# Fitting a Nanobody to a Helical Surface of FlgN

A histidine, whose ring can both pack against other side chains and form hydrogen bonds, lies among leucines, alanines and charged residues on a helix of the flagellar protein FlgN from Sphingomonadaceae. This protein is the target, and the binder is a nanobody (VHH) of 114 residues.

Target sequence: MTNQRRAERASRSARYLSEEKFQALTGQVQTSYEKLDELLAHMLRMHADMIDTARTAGLEPEKGQKLFRKLNTCVSDLVISREDLVGAHLEATRIRMRTNQAERADGCYSPRPLIEGHQNGIRLVG

Starting nanobody: QVQLQESGGGLVQAGGSLRLSCAASGSISSSNVMGWYRQAPGKQREFVAISYFGLLYYAGSVKGRFTISRDNAKNTVYLQMNSLEPEDTAVYYCNVYKDSVDYWGQGTQVTVSA

This is the structural model for those sequences.
Amino acid sequence: MTNQRRAERASRSARYLSEEKFQALTGQVQTSYEKLDELLAHMLRMHADMIDTARTAGLEPEKGQKLFRKLNTCVSDLVISREDLVGAHLEATRIRMRTNQAERADGCYSPRPLIEGHQNGIRLVG
Amino acid sequence: QVQLQESGGGLVQAGGSLRLSCAASGSISSSNVMGWYRQAPGKQREFVAISYFGLLYYAGSVKGRFTISRDNAKNTVYLQMNSLEPEDTAVYYCNVYKDSVDYWGQGTQVTVSA
């Protein structure tokens, strides 16, 4: 009995992502979105300030153009990073659903998330 | 130097839509950062949407549901809010960043009931 229960728990643990671990990871993802959004809003303000400063200081056109391109790239790369985080979040959700399907085969029912990891018709990518 | 007046807030059921407007008094252009923030009770004010040089930026929680648009000739920015959820309940503030100064409106309440 003890060895049987230990083996069953080990098998479940190997294939089951605990609710507590999943909730903790979800919280970290939510915090990451909040920090990225805050950073984006800040960088847009900084971008505007740098353009205004360069104009007022009479920065040479060649140096001004390079500065503006790098600032634009930095903002664009932040947006892309946020898209990649969405993609990672979706993949983590898919991994949980695969794990929970093994749990459901044991007779447990779990409602699907609103944003299911299924790619057909999902809105979070865009 | 810039004054902002929001309108269009109100009470709406989940799944519904609202359109917020913000009229600015004073000179603004596409080179100024303009957009919307919101603050729910007990939380920090957070970015919702920004328009800057014709580019549009959204917080992840609203992307795909909210649309910012801007009419520079009317000095007005809009926020179309679709598929509203109770978590969108907040005071929404119009914001303009110009000459290193943030200008804020008085806010408009949006309440989304279940």
């Amino acid at each position: 009995m003890t060895n049987q229960r230990r083996a069953e728990r080990a098998s479940r643990s190997a294939r089951y992502l605990s609710e507590e671990k999943f909730q903790a990871l979800t919280g970290q993802v939510q915090t990451s979105y909040e920090k990225l959004d805050e950073l984006l809003a800040h960088m847009l303000r900084m971008h505007a300030d740098m353009i205004d400063t360069a104009r007022t200081a009479g920065l040479e056109p060649e140096k001004g153009q390079k500065l503006f391109r790098k600032l634009n790239t930095c903002v664009s790369d932040l947006v892309i990073s946020r898209e990649d985080l969405v993609g990672a979040h979706l993949e983590a959700t898919r991994i949980r659903m695969r794990t929970n399907q093994a749990e459901r085969a044991d007779g447990c029912y779990s409602p699907r998330p609103l944003i299911e990891g299924h790619q057909n018709g999902i809105r979070l990518v865009g | 130097q810039v004054q902002l007046q929001e309108s269009g807030g109100g009470l709406v059921q989940a799944g519904g839509s609202l359109r917020l407007s913000c009229a600015a008094s004073g000179s603004i252009s596409s080179s100024n950062v303009m957009g919307w923030y919101r603050q729910a009770p007990g939380k920090q004010r957070e970015f919702v949407a920004i328009s800057y040089f014709g580019l549009l930026y959204y917080a992840g929680s609203v992307k795909g549901r909210f649309t910012i648009s801007r009419d520079n000739a009317k000095n007005t920015v809009y926020l179309q809010m679709n598929s509203l959820e109770p978590e969108d309940t907040a005071v929404y503030y119009c914001n303009v960043y110009k000459d290193s100064v943030d200008y804020w409106g008085q806010g408009t309440q949006v309440t989304v009931s279940a």

All structures are predicted, and computation, not experiment, decides whether a mutation helps, harms or leaves binding unchanged. Each variant mutates the working design, the best nanobody so far, and is compared with it. Residues are numbered sequentially along each chain, not by an antibody scheme.

## 1. Y52F/S100F

The variant Y52F/S100F scores below the starting design. It removes a hydroxyl from CDR2, the second of the nanobody's three variable loops, and replaces a small polar residue in CDR3 with an aromatic ring. Neither design has a reliable placement on FlgN, so contacts cannot explain the decline.

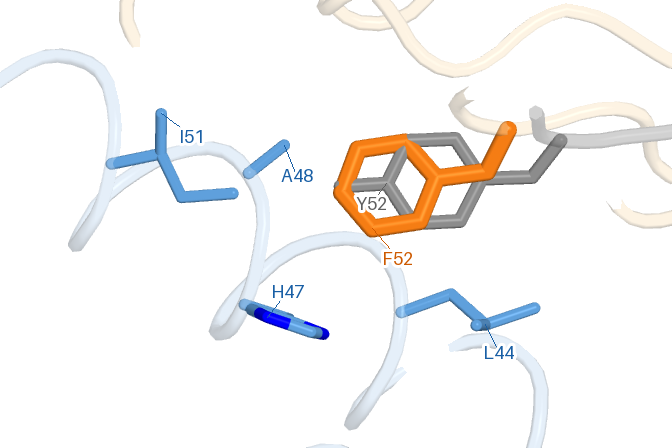
Y52F near target L44, H47, A48 and I51, with the old side chain in gray, the new one in orange and target residues in blue. Only one of the repeated predictions is pictured each time, with dashes for its possible hydrogen bonds; the discussion ignores those that don't recur across predictions.

## 2. Y52D/A59V

Y52D/A59V also scores below the start. Both mutations lie in CDR2, where a short acid replaces an aromatic ring and a branched valine replaces alanine. The binding geometry remains uncertain, and the two effects cannot be separated.

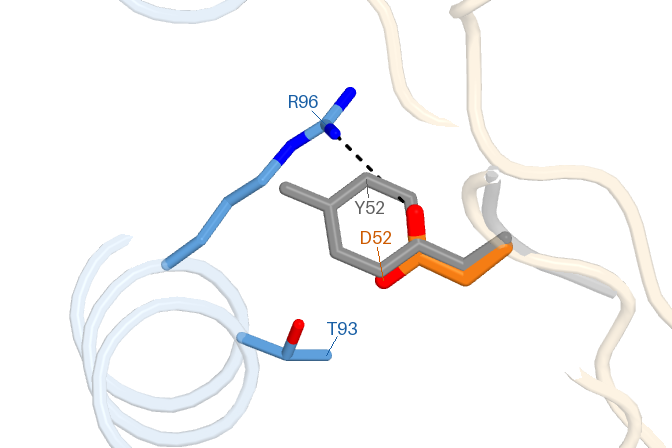
Y52D near target T93 and R96, with the old binder superimposed on the new pose.

## 3. Y52K/S100T

With Y52K/S100T, the nanobody scores below the starting design. Lysine brings a flexible positive side chain to CDR2, while threonine adds a methyl group in CDR3 and keeps a hydroxyl. No dependable interface emerges to show why this fares poorly.

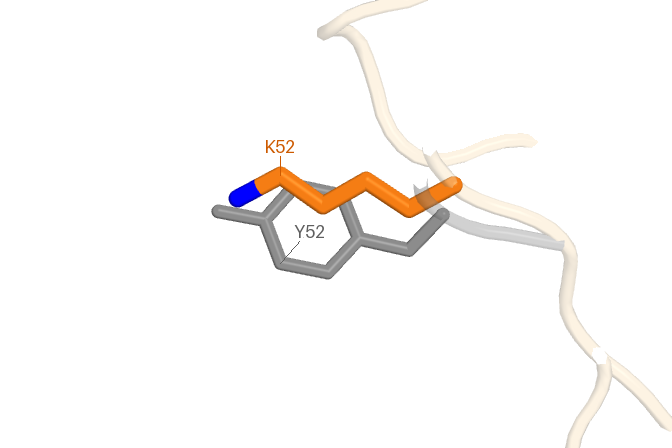
Y52K, with the old binder superimposed on the new pose and no target residue close enough to draw.

## 4. Y52F/Y57D/S100Y

The triple mutation Y52F/Y57D/S100Y scores below the start. CDR2 trades two tyrosines for a phenylalanine and an acid, and CDR3 gains a tyrosine. The modelled complex is too uncertain to tie the loss to any one of them.

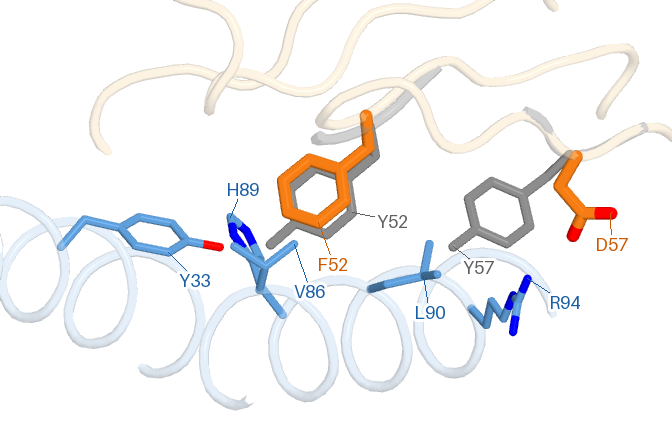
Y52F and Y57D near target Y33, V86, H89, L90 and R94, with the old binder superimposed on the new pose.

## 5. Y52F/Y97A

Y52F/Y97A gives a variant that scores below the starting design. Besides losing a CDR2 hydroxyl, it cuts a CDR3 tyrosine back to a methyl group. This leaves less surface for packing, although no particular lost contact can be identified.

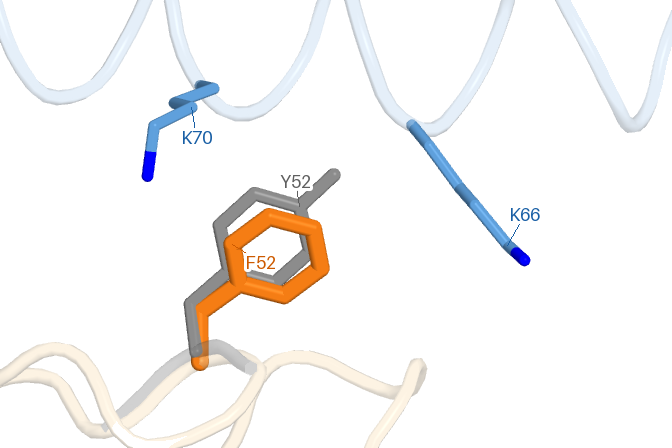
Y52F near target K66 and K70, with the old binder superimposed on the new pose.

## 6. I50F/Y52L/Y97H

The combination I50F/Y52L/Y97H scores below the start. In effect, an aromatic ring moves from position 52 to position 50 of CDR2, while CDR3 receives a smaller, more polar ring. The nanobody still finds no convincing orientation, leaving the cause open.

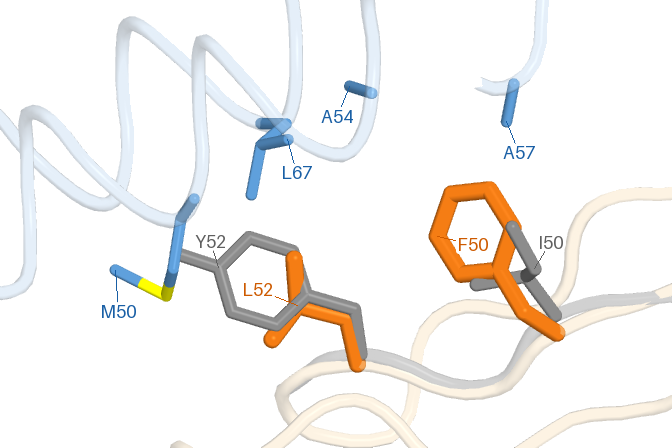
Y52L and I50F near target M50, A54, A57 and L67, with the old binder superimposed on the new pose.

## 7. Y97W

On its own, Y97W scores below the starting design. Tryptophan enlarges the CDR3 side chain and removes its hydroxyl. Either difference might matter, but there are no trustworthy contacts to decide between them. The starting sequence remains the working design.

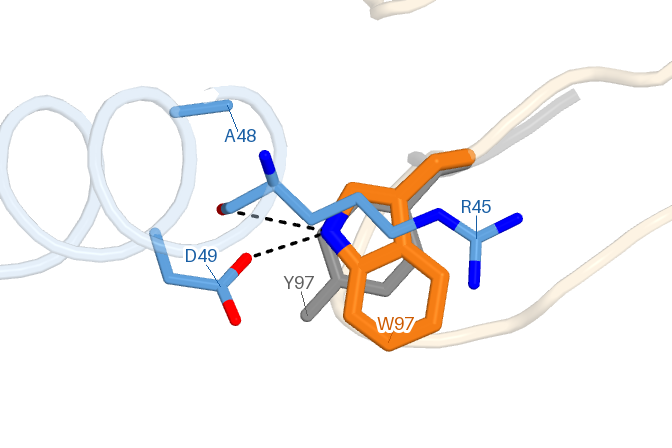
Y97W beside target R45, A48 and D49.

## 8. F53L

The single mutation F53L scores above the starting design. With leucine in place of this CDR2 phenylalanine, the nanobody takes up a credible position on FlgN. Binder L53 only grazes target H47 and I51, so the benefit may come from removing an awkward ring rather than from adding a strong contact. F53L is carried forward.

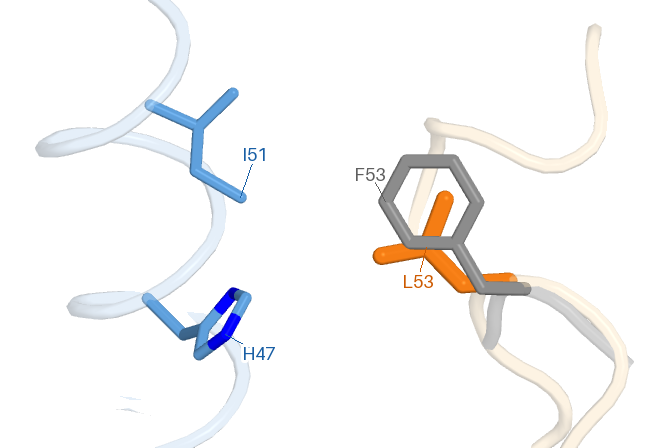
F53L beside target H47 and I51.

## 9. Y52N

Y52N scores far below the new working design. Binder Y52 rests against target L44, H47 and A48, with hydrogen bonds to H47 and the backbone of A48. Asparagine can form hydrogen bonds too, but lacks the ring's reach and nonpolar surface. That shortfall plausibly explains why the variant loses its defined placement.

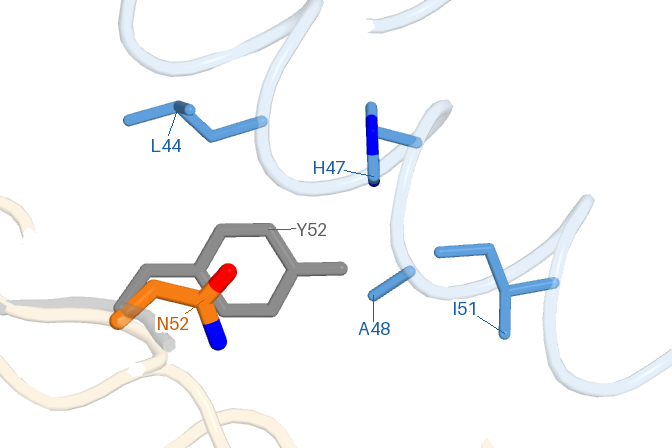
Y52N near target L44, H47, A48 and I51, with the variant superimposed on the earlier design's pose.

## 10. Y52H/Y97S

The pair Y52H/Y97S scores far below the working design. Histidine puts a smaller, more polar ring where binder Y52 meets target L44, H47 and A48. Serine replaces binder Y97, which lies against target R45 and D49 and hydrogen-bonds to the latter. The complex becomes uncertain, but with two contact points altered, neither mutation can be singled out.

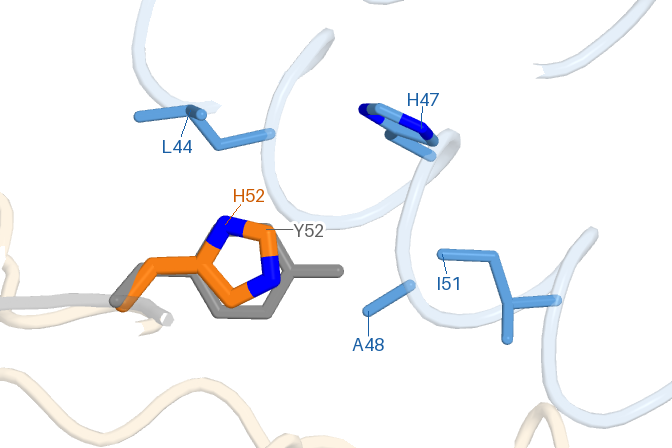
Y52H beside target L44, H47, A48 and I51.

## 11. Y97Q

With Y97Q alone, the variant scores far below the working design. It can no longer be placed reliably on the target. Glutamine offers hydrogen-bonding groups but no rigid ring, which suggests that tyrosine's shape matters for packing against target R45 and presenting a hydroxyl to target D49.

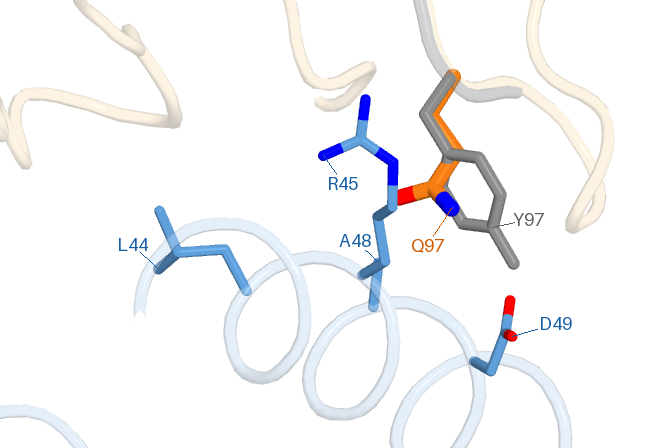
Y97Q near target L44, R45, A48 and D49, with the variant superimposed on the earlier design's pose.

## 12. L53I

L53I scores below the working design. Although binder L53 makes only glancing contact with target H47 and I51, its isomer leaves the binding mode unresolved. Isoleucine branches closer to the backbone and may suit the CDR2 loop less well; the sparse contacts do not themselves explain the result.

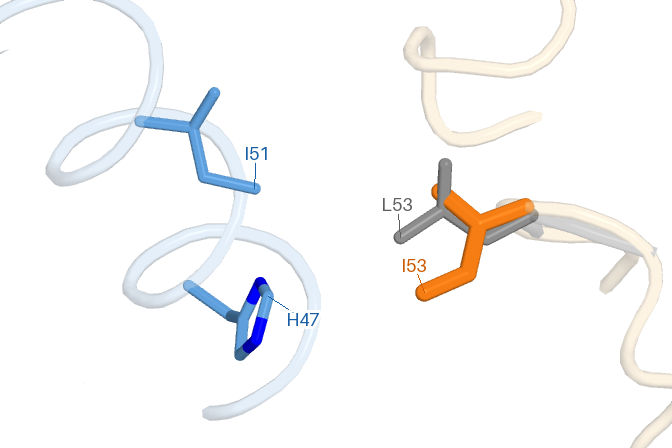
L53I beside target H47 and I51.

## 13. A59K/D99L

The variant A59K/D99L scores above the working design. In CDR2, A59 scarcely reaches target D37 and R82, whereas the longer, positive K59 forms a salt bridge with D37. In CDR3, D99 sits near the similarly negative target D52, and L99 replaces that likely repulsion with packing.

The nanobody also shifts, bringing binder E85 into a salt bridge with target R123, though binder R65 now approaches that same positive residue. Both mutations make electrostatic sense, but neither is tested alone. Both join F53L in the working design.

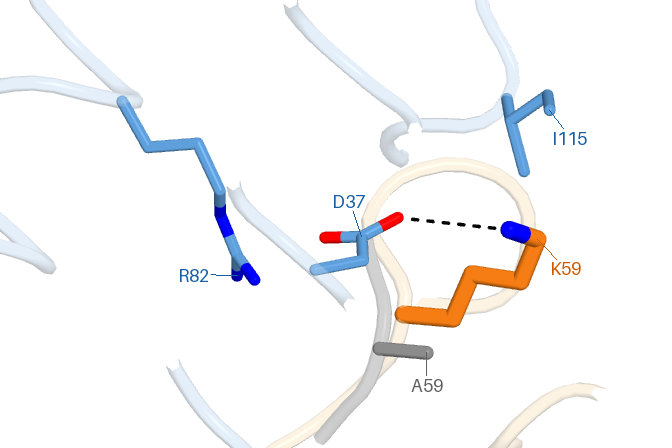
A59K beside target D37, R82 and I115.

## 14. Y52F

Y52F scores about level with the working design. Phenylalanine keeps the packing against target L44, H47 and A48 while giving up tyrosine's hydrogen bonds. As the pose adjusts, binder L53 settles against target I51, and binder E85 and R65 lose their respective attraction and repulsion with target R123. The hydroxyl thus appears dispensable, but the mutation is not adopted here.

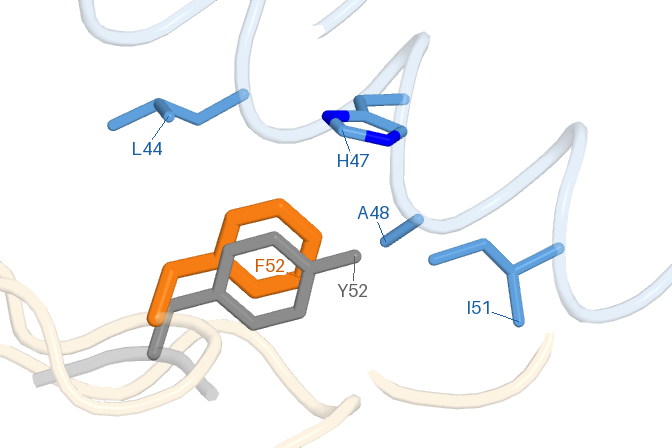
Y52F beside target L44, H47, A48 and I51.

## 15. Y52H

Made by itself, Y52H scores far below the working design. The well-defined fit against target L44, H47 and A48 gives way to an uncertain placement. A ring alone is evidently not enough: histidine is probably too small or too polar for a patch that accepts both tyrosine and phenylalanine.

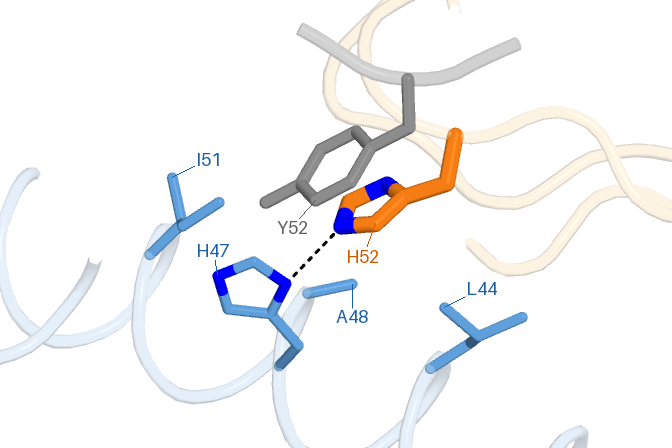
Y52H beside target L44, H47, A48 and I51.

## 16. V33P/Y52F/L56N

V33P/Y52F/L56N scores far above the working design. In CDR1, V33 only brushes target L44, R45 and A48, whereas P33 sits against A48; proline may also stiffen the loop. Binder F52 retains the ring's packing without the hydrogen bonds. Position 56 of CDR2 has no consistent target contact as either leucine or asparagine.

The pose shifts as well. Binder S31 gains a hydrogen bond to target R55, binder L53 packs against target I51, and the backbone of binder L99 hydrogen-bonds to target D52. A hydrogen bond from binder N95 to target R45 is lost. Since Y52F alone is neutral, the gain presumably needs at least one of the other mutations, but their shares are unknown. All three are carried forward.

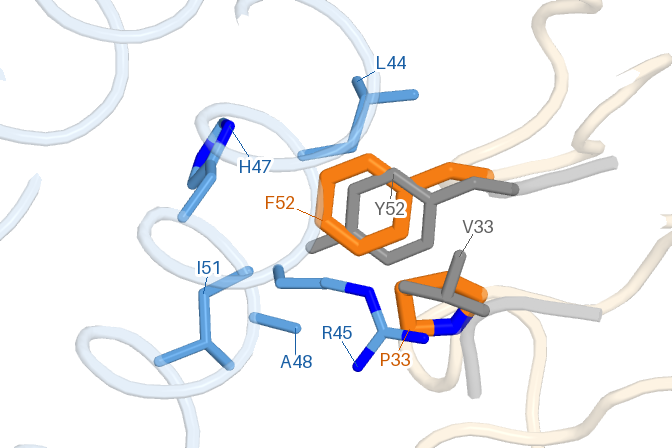
Y52F and V33P beside target L44, R45, H47, A48 and I51.

## 17. I50N/Y97E

With I50N/Y97E, the nanobody scores far below the working design. Asparagine brings a polar amide to where binder I50 covers the nonpolar target residues A41 and L44. Glutamate removes the ring that lies against target R45 and D49, and could repel D49. Either change, or both, might account for the loss of a reliable binding mode.

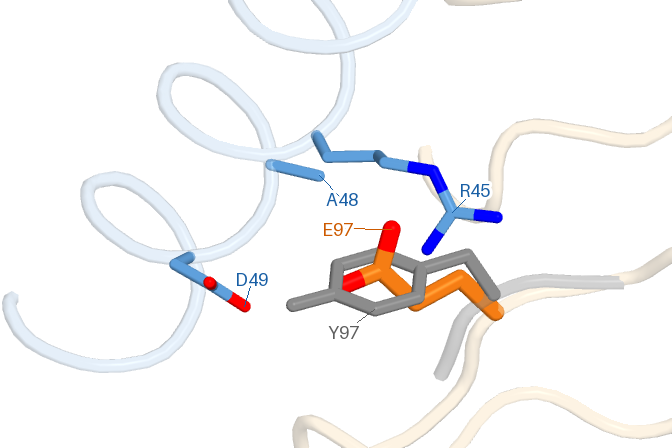
Y97E near target R45, A48 and D49, with the variant superimposed on the earlier design's pose.

## 18. F52V

F52V scores far below the working design. Binder F52 spans target L44, H47 and A48, but valine makes only marginal contact with L44. The neighboring binder L53 also loses its packing against target I51. Nonpolar character therefore seems insufficient without the breadth of the ring, and F52 stays.

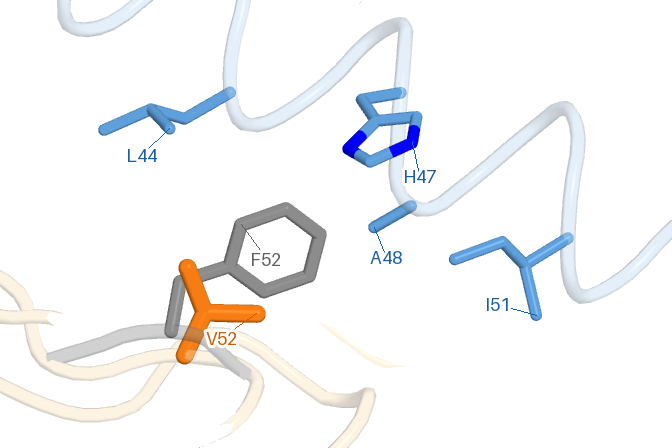
F52V beside target L44, H47, A48 and I51.

## What FlgN asks of a binder

The best design overall is variant 16, which carries V33P/Y52F/F53L/L56N/A59K/D99L. It scores far above the start, and its interface is predicted with moderate confidence.

Final nanobody: QVQLQESGGGLVQAGGSLRLSCAASGSISSSNPMGWYRQAPGKQREFVAISFLGLNYYKGSVKGRFTISRDNAKNTVYLQMNSLEPEDTAVYYCNVYKLSVDYWGQGTQVTVSA

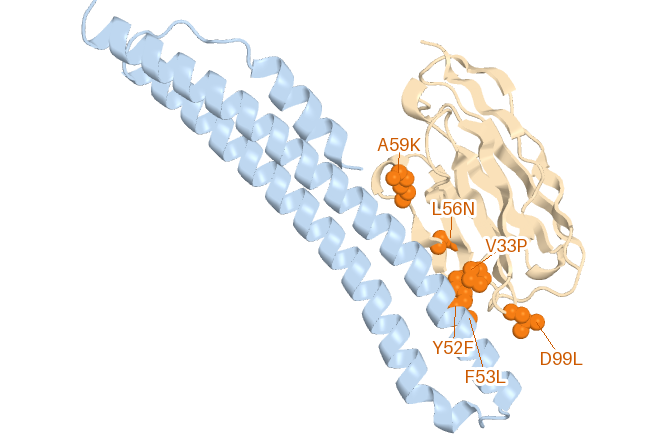
The whole final complex, with the target in pale blue, the binder in pale orange and side chains that differ from the start as orange spheres.

The predictions favor a nonpolar center built around target L44 and A48. Binder position 52 does best with phenylalanine or tyrosine, and position 53 with leucine, which reaches target I51. Binder P33 and I50 extend the packing over target A48, A41 and L44. Framework F47 and CDR2 Y57 add contact with target L40, although none of these four supporting positions is tested alone.

Around this center, the models favor complementary polar groups. Binder Y97 lies across target R45 and D49, and tyrosine outperforms both replacements tried singly there. Binder Y37 and D102 also engage target R45, while binder S100 and S31 hydrogen-bond to target D49 and R55, respectively. Other target acids meet positive or neutral partners: D37 pairs with binder K59, E83 with binder K63, and D52 with binder L99.

The predictions disfavor small or strongly polar side chains at binder position 52, phenylalanine or isoleucine at 53, and loss of the tyrosine at 97. More tentatively, because the evidence comes from paired mutations, they argue against a polar residue at binder position 50 and against acids facing target D49 or D52.